The target is an HTH cro/C1-type domain-containing protein from Alphaproteobacteria: MKHPVDIHVGSRIRQRRWMTGVTQQQLAEKVGIKFQQIQKYETGMNRVSASRLWDIAEALDVTISFFFEGLDTEAATGEDAQRDFMTDREAMELIRSYYAIPEAQRRRLFELARVLSDVA

The starting binder is a nanobody: QVQLVESGGGLVQAGGSLRLSCTASGRTSSIFIVAWFRQAPGKERDRVSAISWSGGDTWYHDSVKGRFTISRDNAKNTVYLQMNSLKPEDTAVYYCAAVGKDSDSSGVGFDYWGQGTQVTVSS

Folding the sequences together gives this model.
């Protein structure tokens, strides 16, 4: 039986590998396993151990957190995931900007956000 | 069943900028990744940059990091490549390519390709 988190992690491995131009065989060689195991990870047929995921993250030059990004939005349907795409990017940009603000000023931004949310 | 059409190529002086566009039509909801490739005369086709259709994750080849920016406008089914600080070495035919969500390829192949647009950077 396939766990939804294993399916998500597998799809993230496949996405990053494809974007960087690394074949399943090349990734398998970097990690020290057979390419059929990479194949099963990418489809969610096999669970990826924490130590194996660490090695895959290193081989693909990402942090482990990359593989879990979008998991909360995937609890929604595929349509909801597509609809949330711009929201996720906007949220990440907002978070980045928030931490660029000096610590003393972050409180003011947080209070503004609460005021705006109460208008709903 | 995805068609890709590139535009925006041309002749530009070194140090200049161009923006390439890649417009997708057909079964665009099936797209997984869009990438830009380039091929200079006598050289192999190189992967330049890639973007996920959903989520907006990006990748850049080291030779273009900091100079090129890939982005997308899904309302227009269009992916852009903003190319700044262009060098003569960037001269190539640029291709847009896409791969679908259901591809079973164990490799890194792309199923759909545009016809290419010429970018020429003069010194």
């Amino acid at each position: 039986m396939k766990h939804p988190v294993d399916i998500h992690v597998g799809s993230r491995i496949r996405q990053r590998r494809w974007m960087t131009g690394v074949t399943q065989q090349q990734l398998a060689e970097k990690v020290g396993i057979k390419f059929q195991q990479i194949q099963k990870y990418e489809t969610g047929m096999n669970r990826v151990s924490a130590s194996r995921l660490w090695d895959i993250a290193e081989a693909l030059d990402v942090t482990i957190s990359f593989f879990f990004e979008g998991l909360d939005t995937e609890a929604a349907t595929g349509e909801d995931a597509q609809r949330d795409f711009m929201t996720d990017r906007e949220a990440m940009e907002l978070i980045r900007s928030y931490y660029a603000i000096p610590e003393a000023q972050r409180r003011r931004l947080f209070e503004l956000a609460r005021v705006l949310s109460d208008v709903a | 069943q995805v068609q890709l059409v590139e535009s925006g190529g041309g002749l530009v002086q070194a140090g200049g900028s161009l923006r390439l566009s890649c417009t997708a039509s057909g079964r665009t909801s099936s797209i997984f990744i869009v990438a830009w490739f380039r091929q200079a005369p006598g050289k192999e086709r190189d992967r330049v940059s890639a973007i996920s259709w959903s989520g907006g994750d990006t990748w850049y080849h080291d030779s273009v990091k900091g100079r090129f920016t890939i982005s997308r406008d899904n309302a227009k089914n269009t992916v852009y490549l903003q190319m700044n600080s262009l060098k003569p070495e960037d001269t190539a035919v640029y291709y847009c390519a896409a791969v679908g969500k259901d591809s079973d390829s164990s490799g890194v192949g792309f199923d759909y390709w545009g016809q290419g647009t010429q970018v020429t950077v003069s010194s």

The site is a largely helical patch where target W18 and M19 lie beside the arginines R12, R14, R16 and R17. The binder's CDR3 gathers around target W18, CDR2 covers M19, and CDR1 reaches both, along with R14 and Q15. Binder R47, in the framework, hydrogen bonds to the backbone of target W18.

Numbering is sequential along each chain, not by an antibody scheme. All structures and effects on binding are computed, not measured, and may be mistaken.

## Variant 1: F32T, G55R, W59Y

Together, F32T, G55R and W59Y are predicted to be harmless, and the starting design remains the template. In CDR1, threonine gives up the packing of F32 against target R14 and Q15. In CDR2, R55 brings a positive charge near target R12, while Y59 keeps an aromatic ring on M19 and T20. New contacts, including binder D57 against target F66, may offset the losses.

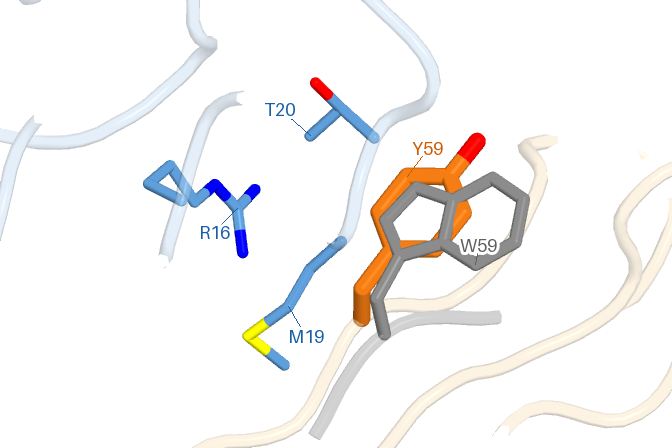
W59Y beside target R16, M19 and T20, with the old side chain gray, the new one orange and target residues blue. These views use one predicted model apiece and draw its polar contacts as dashes; only those that persist from model to model count as bonds in the text.

## Variant 2: S103D

S103D makes no appreciable predicted difference and is not kept. This CDR3 residue bonds to target R14 through its backbone, which aspartate does as readily as serine. Added packing against target W18 brings no evident gain.

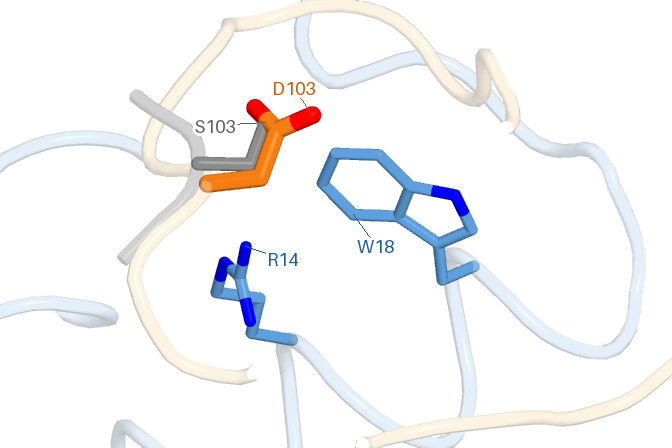
S103D with target R14 and W18.

## Variant 3: D57W

D57W is predicted to be very harmful. In CDR2, the aspartate forms a salt bridge with target R12 and a hydrogen bond to Q15; with tryptophan, the binder cannot be placed reliably. Lost charge and added bulk are both plausible causes.

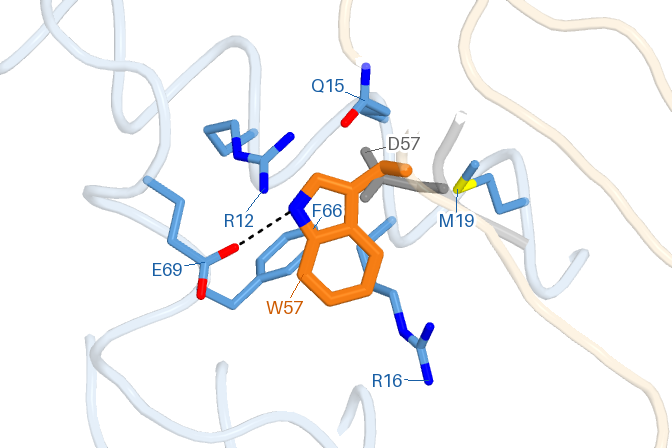
D57W among target R12, Q15, R16, M19, F66 and E69.

## Variant 4: S52L, G107R, G109D

The combination of S52L, G107R and G109D is predicted to be helpful and becomes the template. Leucine rests against target Q15, which serine only grazed. In CDR3, the glycines' backbone hydrogen bonds to target R17 and W18 give way to marginal contacts.

Elsewhere, binder D57 switches its salt bridge from target R12 to R16, loses its bond to Q15, meets F66 and escapes the like charge of E69. The backbone of binder K101 gains a bond to target R14. This rearrangement may supply the benefit, but no single edit can be credited.

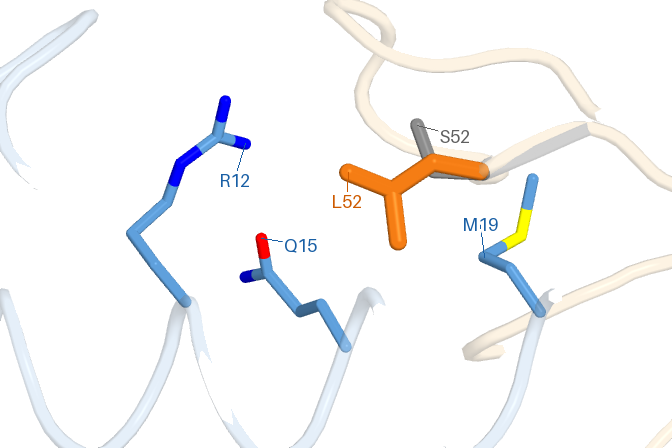
S52L with target R12, Q15 and M19, the old binder laid onto the new pose.

## Variant 5: D109E

Lengthening the acid with D109E is predicted to be neutral, so D109 stays. Both side chains only brush target W18, and the extra reach finds no partner.

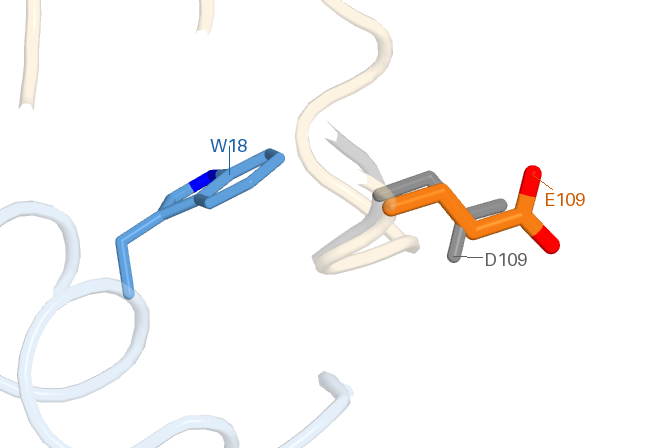
D109E beside target W18.

## Variant 6: I33K

For I33K, the prediction is severe harm. Isoleucine in CDR1 lies against target W18 and M19, whereas the lysine variant has no dependable bound arrangement. A charge is probably costly to bury against these nonpolar side chains.

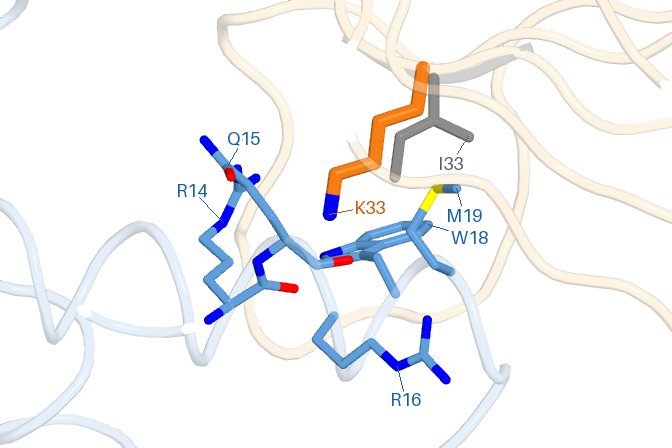
I33K laid onto the earlier design's pose, with target R14, Q15, R16, W18 and M19.

## Variant 7: L52H, D57F, V108I

L52H, D57F and V108I are jointly predicted to be harmful. Histidine adds a hydrogen bond to target Q15, and isoleucine keeps valine's contacts with target W18, G21 and T23. Phenylalanine forfeits the salt bridge to target R16 and lies against R12 and E69 instead of M19 and F66. Losing the acid is a likely cause, though it is not isolated here.

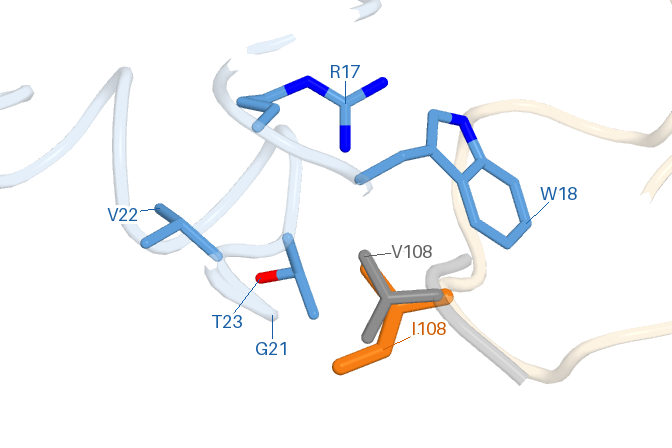
V108I with target R17, W18, G21, V22 and T23.

## Variant 8: V108F

On its own, V108F is predicted to be very harmful. The ring keeps valine's contacts with target W18, G21 and T23 and adds V22, while binder S103 loses its packing on target W18. These changes hardly explain so large a penalty, although the bulk may strain the fit of CDR3.

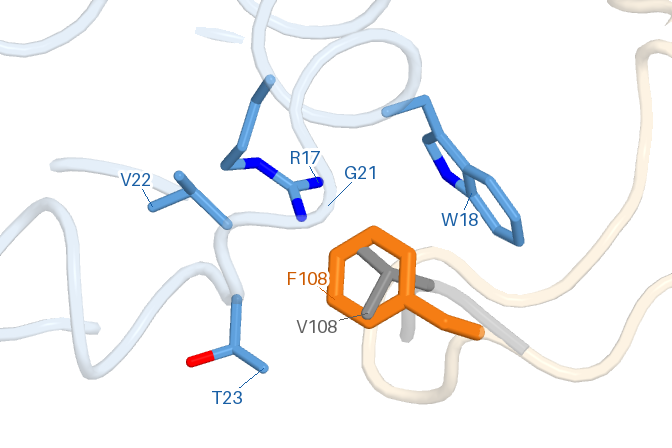
V108F with target R17, W18, G21, V22 and T23.

## Variant 9: I51T, L52M, W59R

A strongly harmful effect is predicted for I51T, L52M and W59R together. Binder position 51 stays peripheral, and methionine at 52 reaches target M19 as well as Q15. Arginine at 59 retains contact with target M19 but loses T20 and sits near R16. Trading an aromatic face for charge repulsion could account for much of the damage.

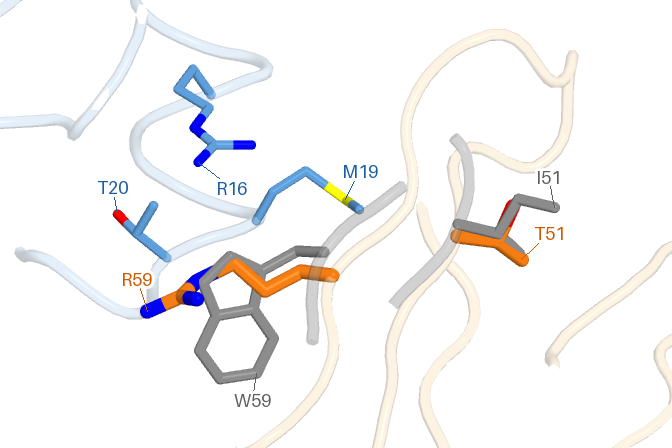
W59R and I51T with target R16, M19 and T20.

## Variant 10: V99L, S106D, V108P

As a set, V99L, S106D and V108P are predicted to be harmful. Leucine preserves the packing on target W18, and aspartate turns a glancing contact into a salt bridge with target R17 and packing on T23 and Q24. Proline, however, loses target G21 and T23, and binder F32, K101 and S103 all lose contacts with target R14. These losses appear to outweigh the new charge pair.

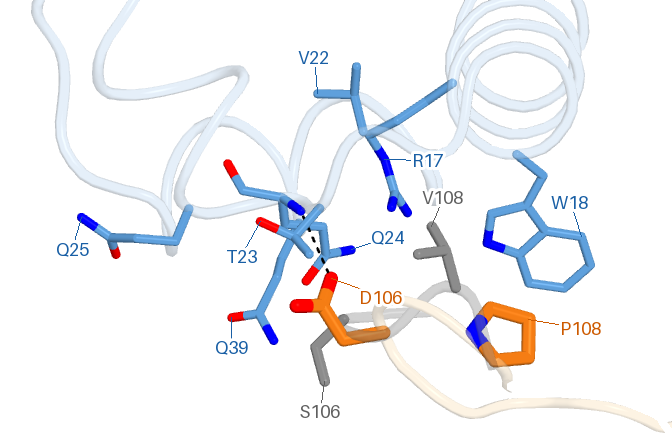
S106D and V108P with target R17, W18, V22, T23, Q24, Q25 and Q39.

## Variant 11: D104E

D104E is predicted to be harmless and leaves the template unchanged. Either acid only skims target W18, which may be why side-chain length matters little here.

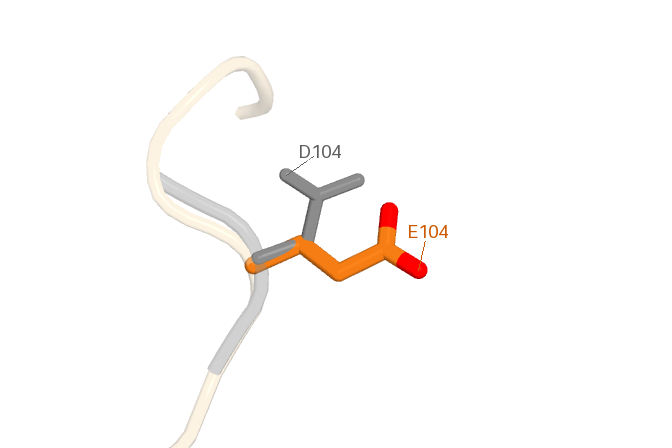
D104E, with no target residue close enough to be drawn.

## Variant 12: I33V, K101R, V108F

Combining I33V, K101R and V108F is predicted to be very harmful. In the template, I33 and V108 both lie against target W18, and the K101 backbone bonds to target R14. The variant yields no trustworthy complex for comparison. V108F could suffice, given its effect alone, so the other edits cannot be judged.

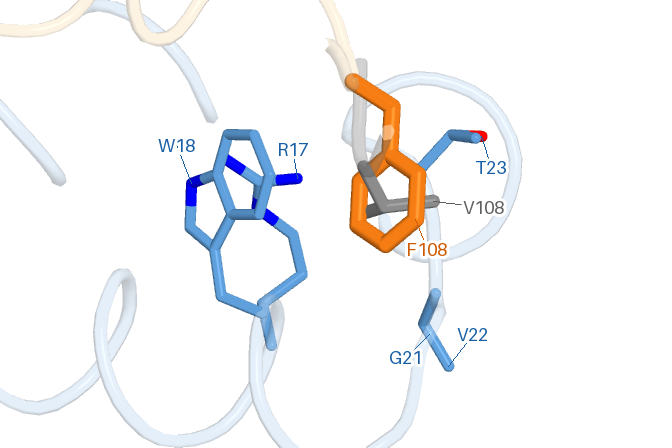
V108F in this combination, near target R17, W18, G21, V22 and T23.

## Variant 13: R107G, V108P, D109A

The prediction for R107G, V108P and D109A is a harmful one. Binder positions 107 and 109 remain at the fringe, and proline keeps valine's partners while adding target V22. Yet binder F32, K101 and S105 lose contacts with target R14, suggesting that a change in loop shape spreads beyond the edited residues.

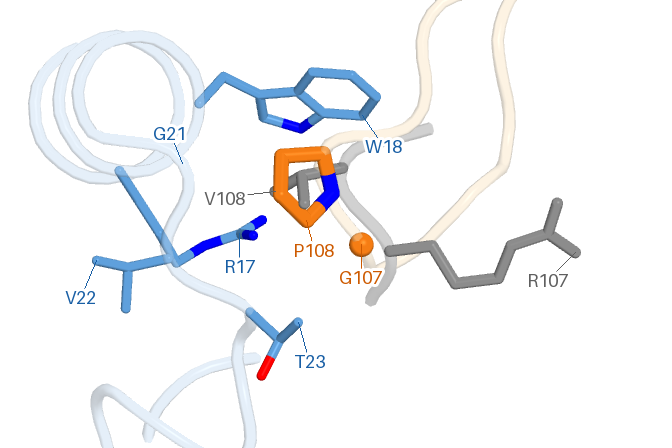
V108P and R107G with target R17, W18, G21, V22 and T23.

## Variant 14: A50S

A50S is predicted to be neutral and is not carried forward. Serine keeps alanine's packing on target M19 and adds a hydrogen bond to its backbone. That bond may merely repay the cost of taking the hydroxyl out of water.

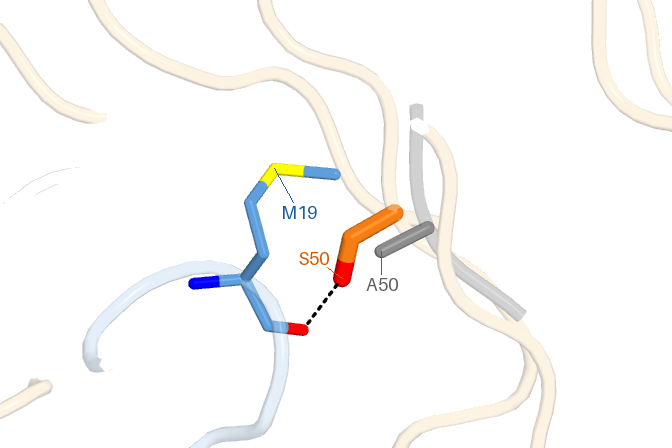
A50S beside target M19.

## Variant 15: S105D

S105D is predicted to be helpful and joins the template. Serine hydrogen bonds to target R14 and, through its backbone, to R17. Aspartate forms salt bridges with both arginines, hydrogen bonds to target W18 and lies against Q24. Pairing one acid with two neighboring positive charges probably outweighs its approach to target E42.

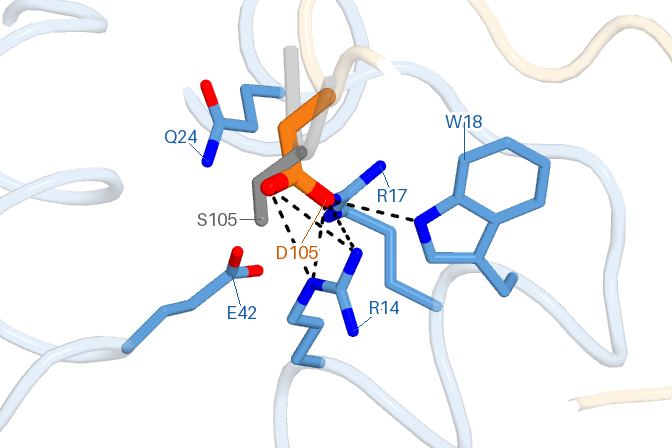
S105D among target R14, R17, W18, Q24 and E42.

## Variant 16: V108P

Made alone on the updated template, V108P is predicted to be harmful. Proline keeps valine's contacts with target W18 and T23 but loses G21. Since proline retains that contact in variant 13, which also fares worse, its backbone constraint or missing amide hydrogen may be the broader problem.

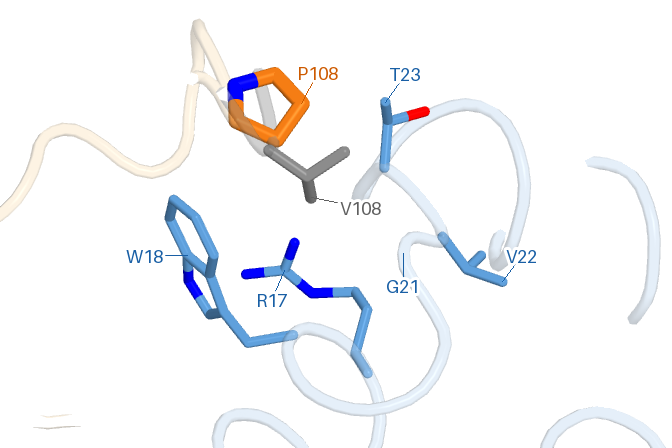
V108P with target R17, W18, G21, V22 and T23.

## The resulting design

The best design is variant 15, carrying S52L, S105D, G107R and G109D: QVQLVESGGGLVQAGGSLRLSCTASGRTSSIFIVAWFRQAPGKERDRVSAILWSGGDTWYHDSVKGRFTISRDNAKNTVYLQMNSLKPEDTAVYYCAAVGKDSDDSRVDFDYWGQGTQVTVSS

It is predicted to be far better than the starting nanobody, with moderate confidence in the modelled interface.

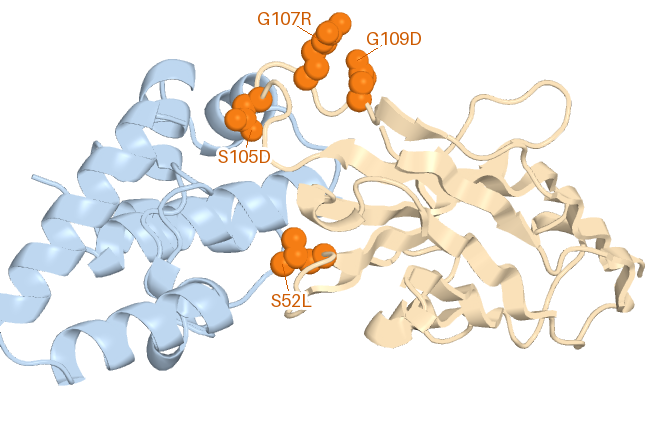
The whole complex, with the target pale blue, the binder pale orange and side chains that differ from the start as orange spheres.

## What the target favors

The predictions favor nonpolar cover for target W18 and M19, with acids placed against the adjacent arginines. Binder I33, V99 and V108 cover target W18, while binder I33, A50, L52 and W59 cover target M19. Position 33 suits a hydrophobic side chain, 50 a small one and 108 valine. Position 59 appears to suit an aromatic ring. Leucine at 52 is supported only together with R107 and D109.

The favored acids are binder D57, facing target R16, and binder D105, between target R14 and R17. Contacts from binder F32, K101 and S103 to target R14 also seem worth preserving, although F32T is tolerated in one combination.

The predictions argue against lysine at binder position 33, a bulky aromatic at 57, phenylalanine or proline at 108 and, less certainly, arginine at 59. Longer acids at 104 and 109 offer no expected gain.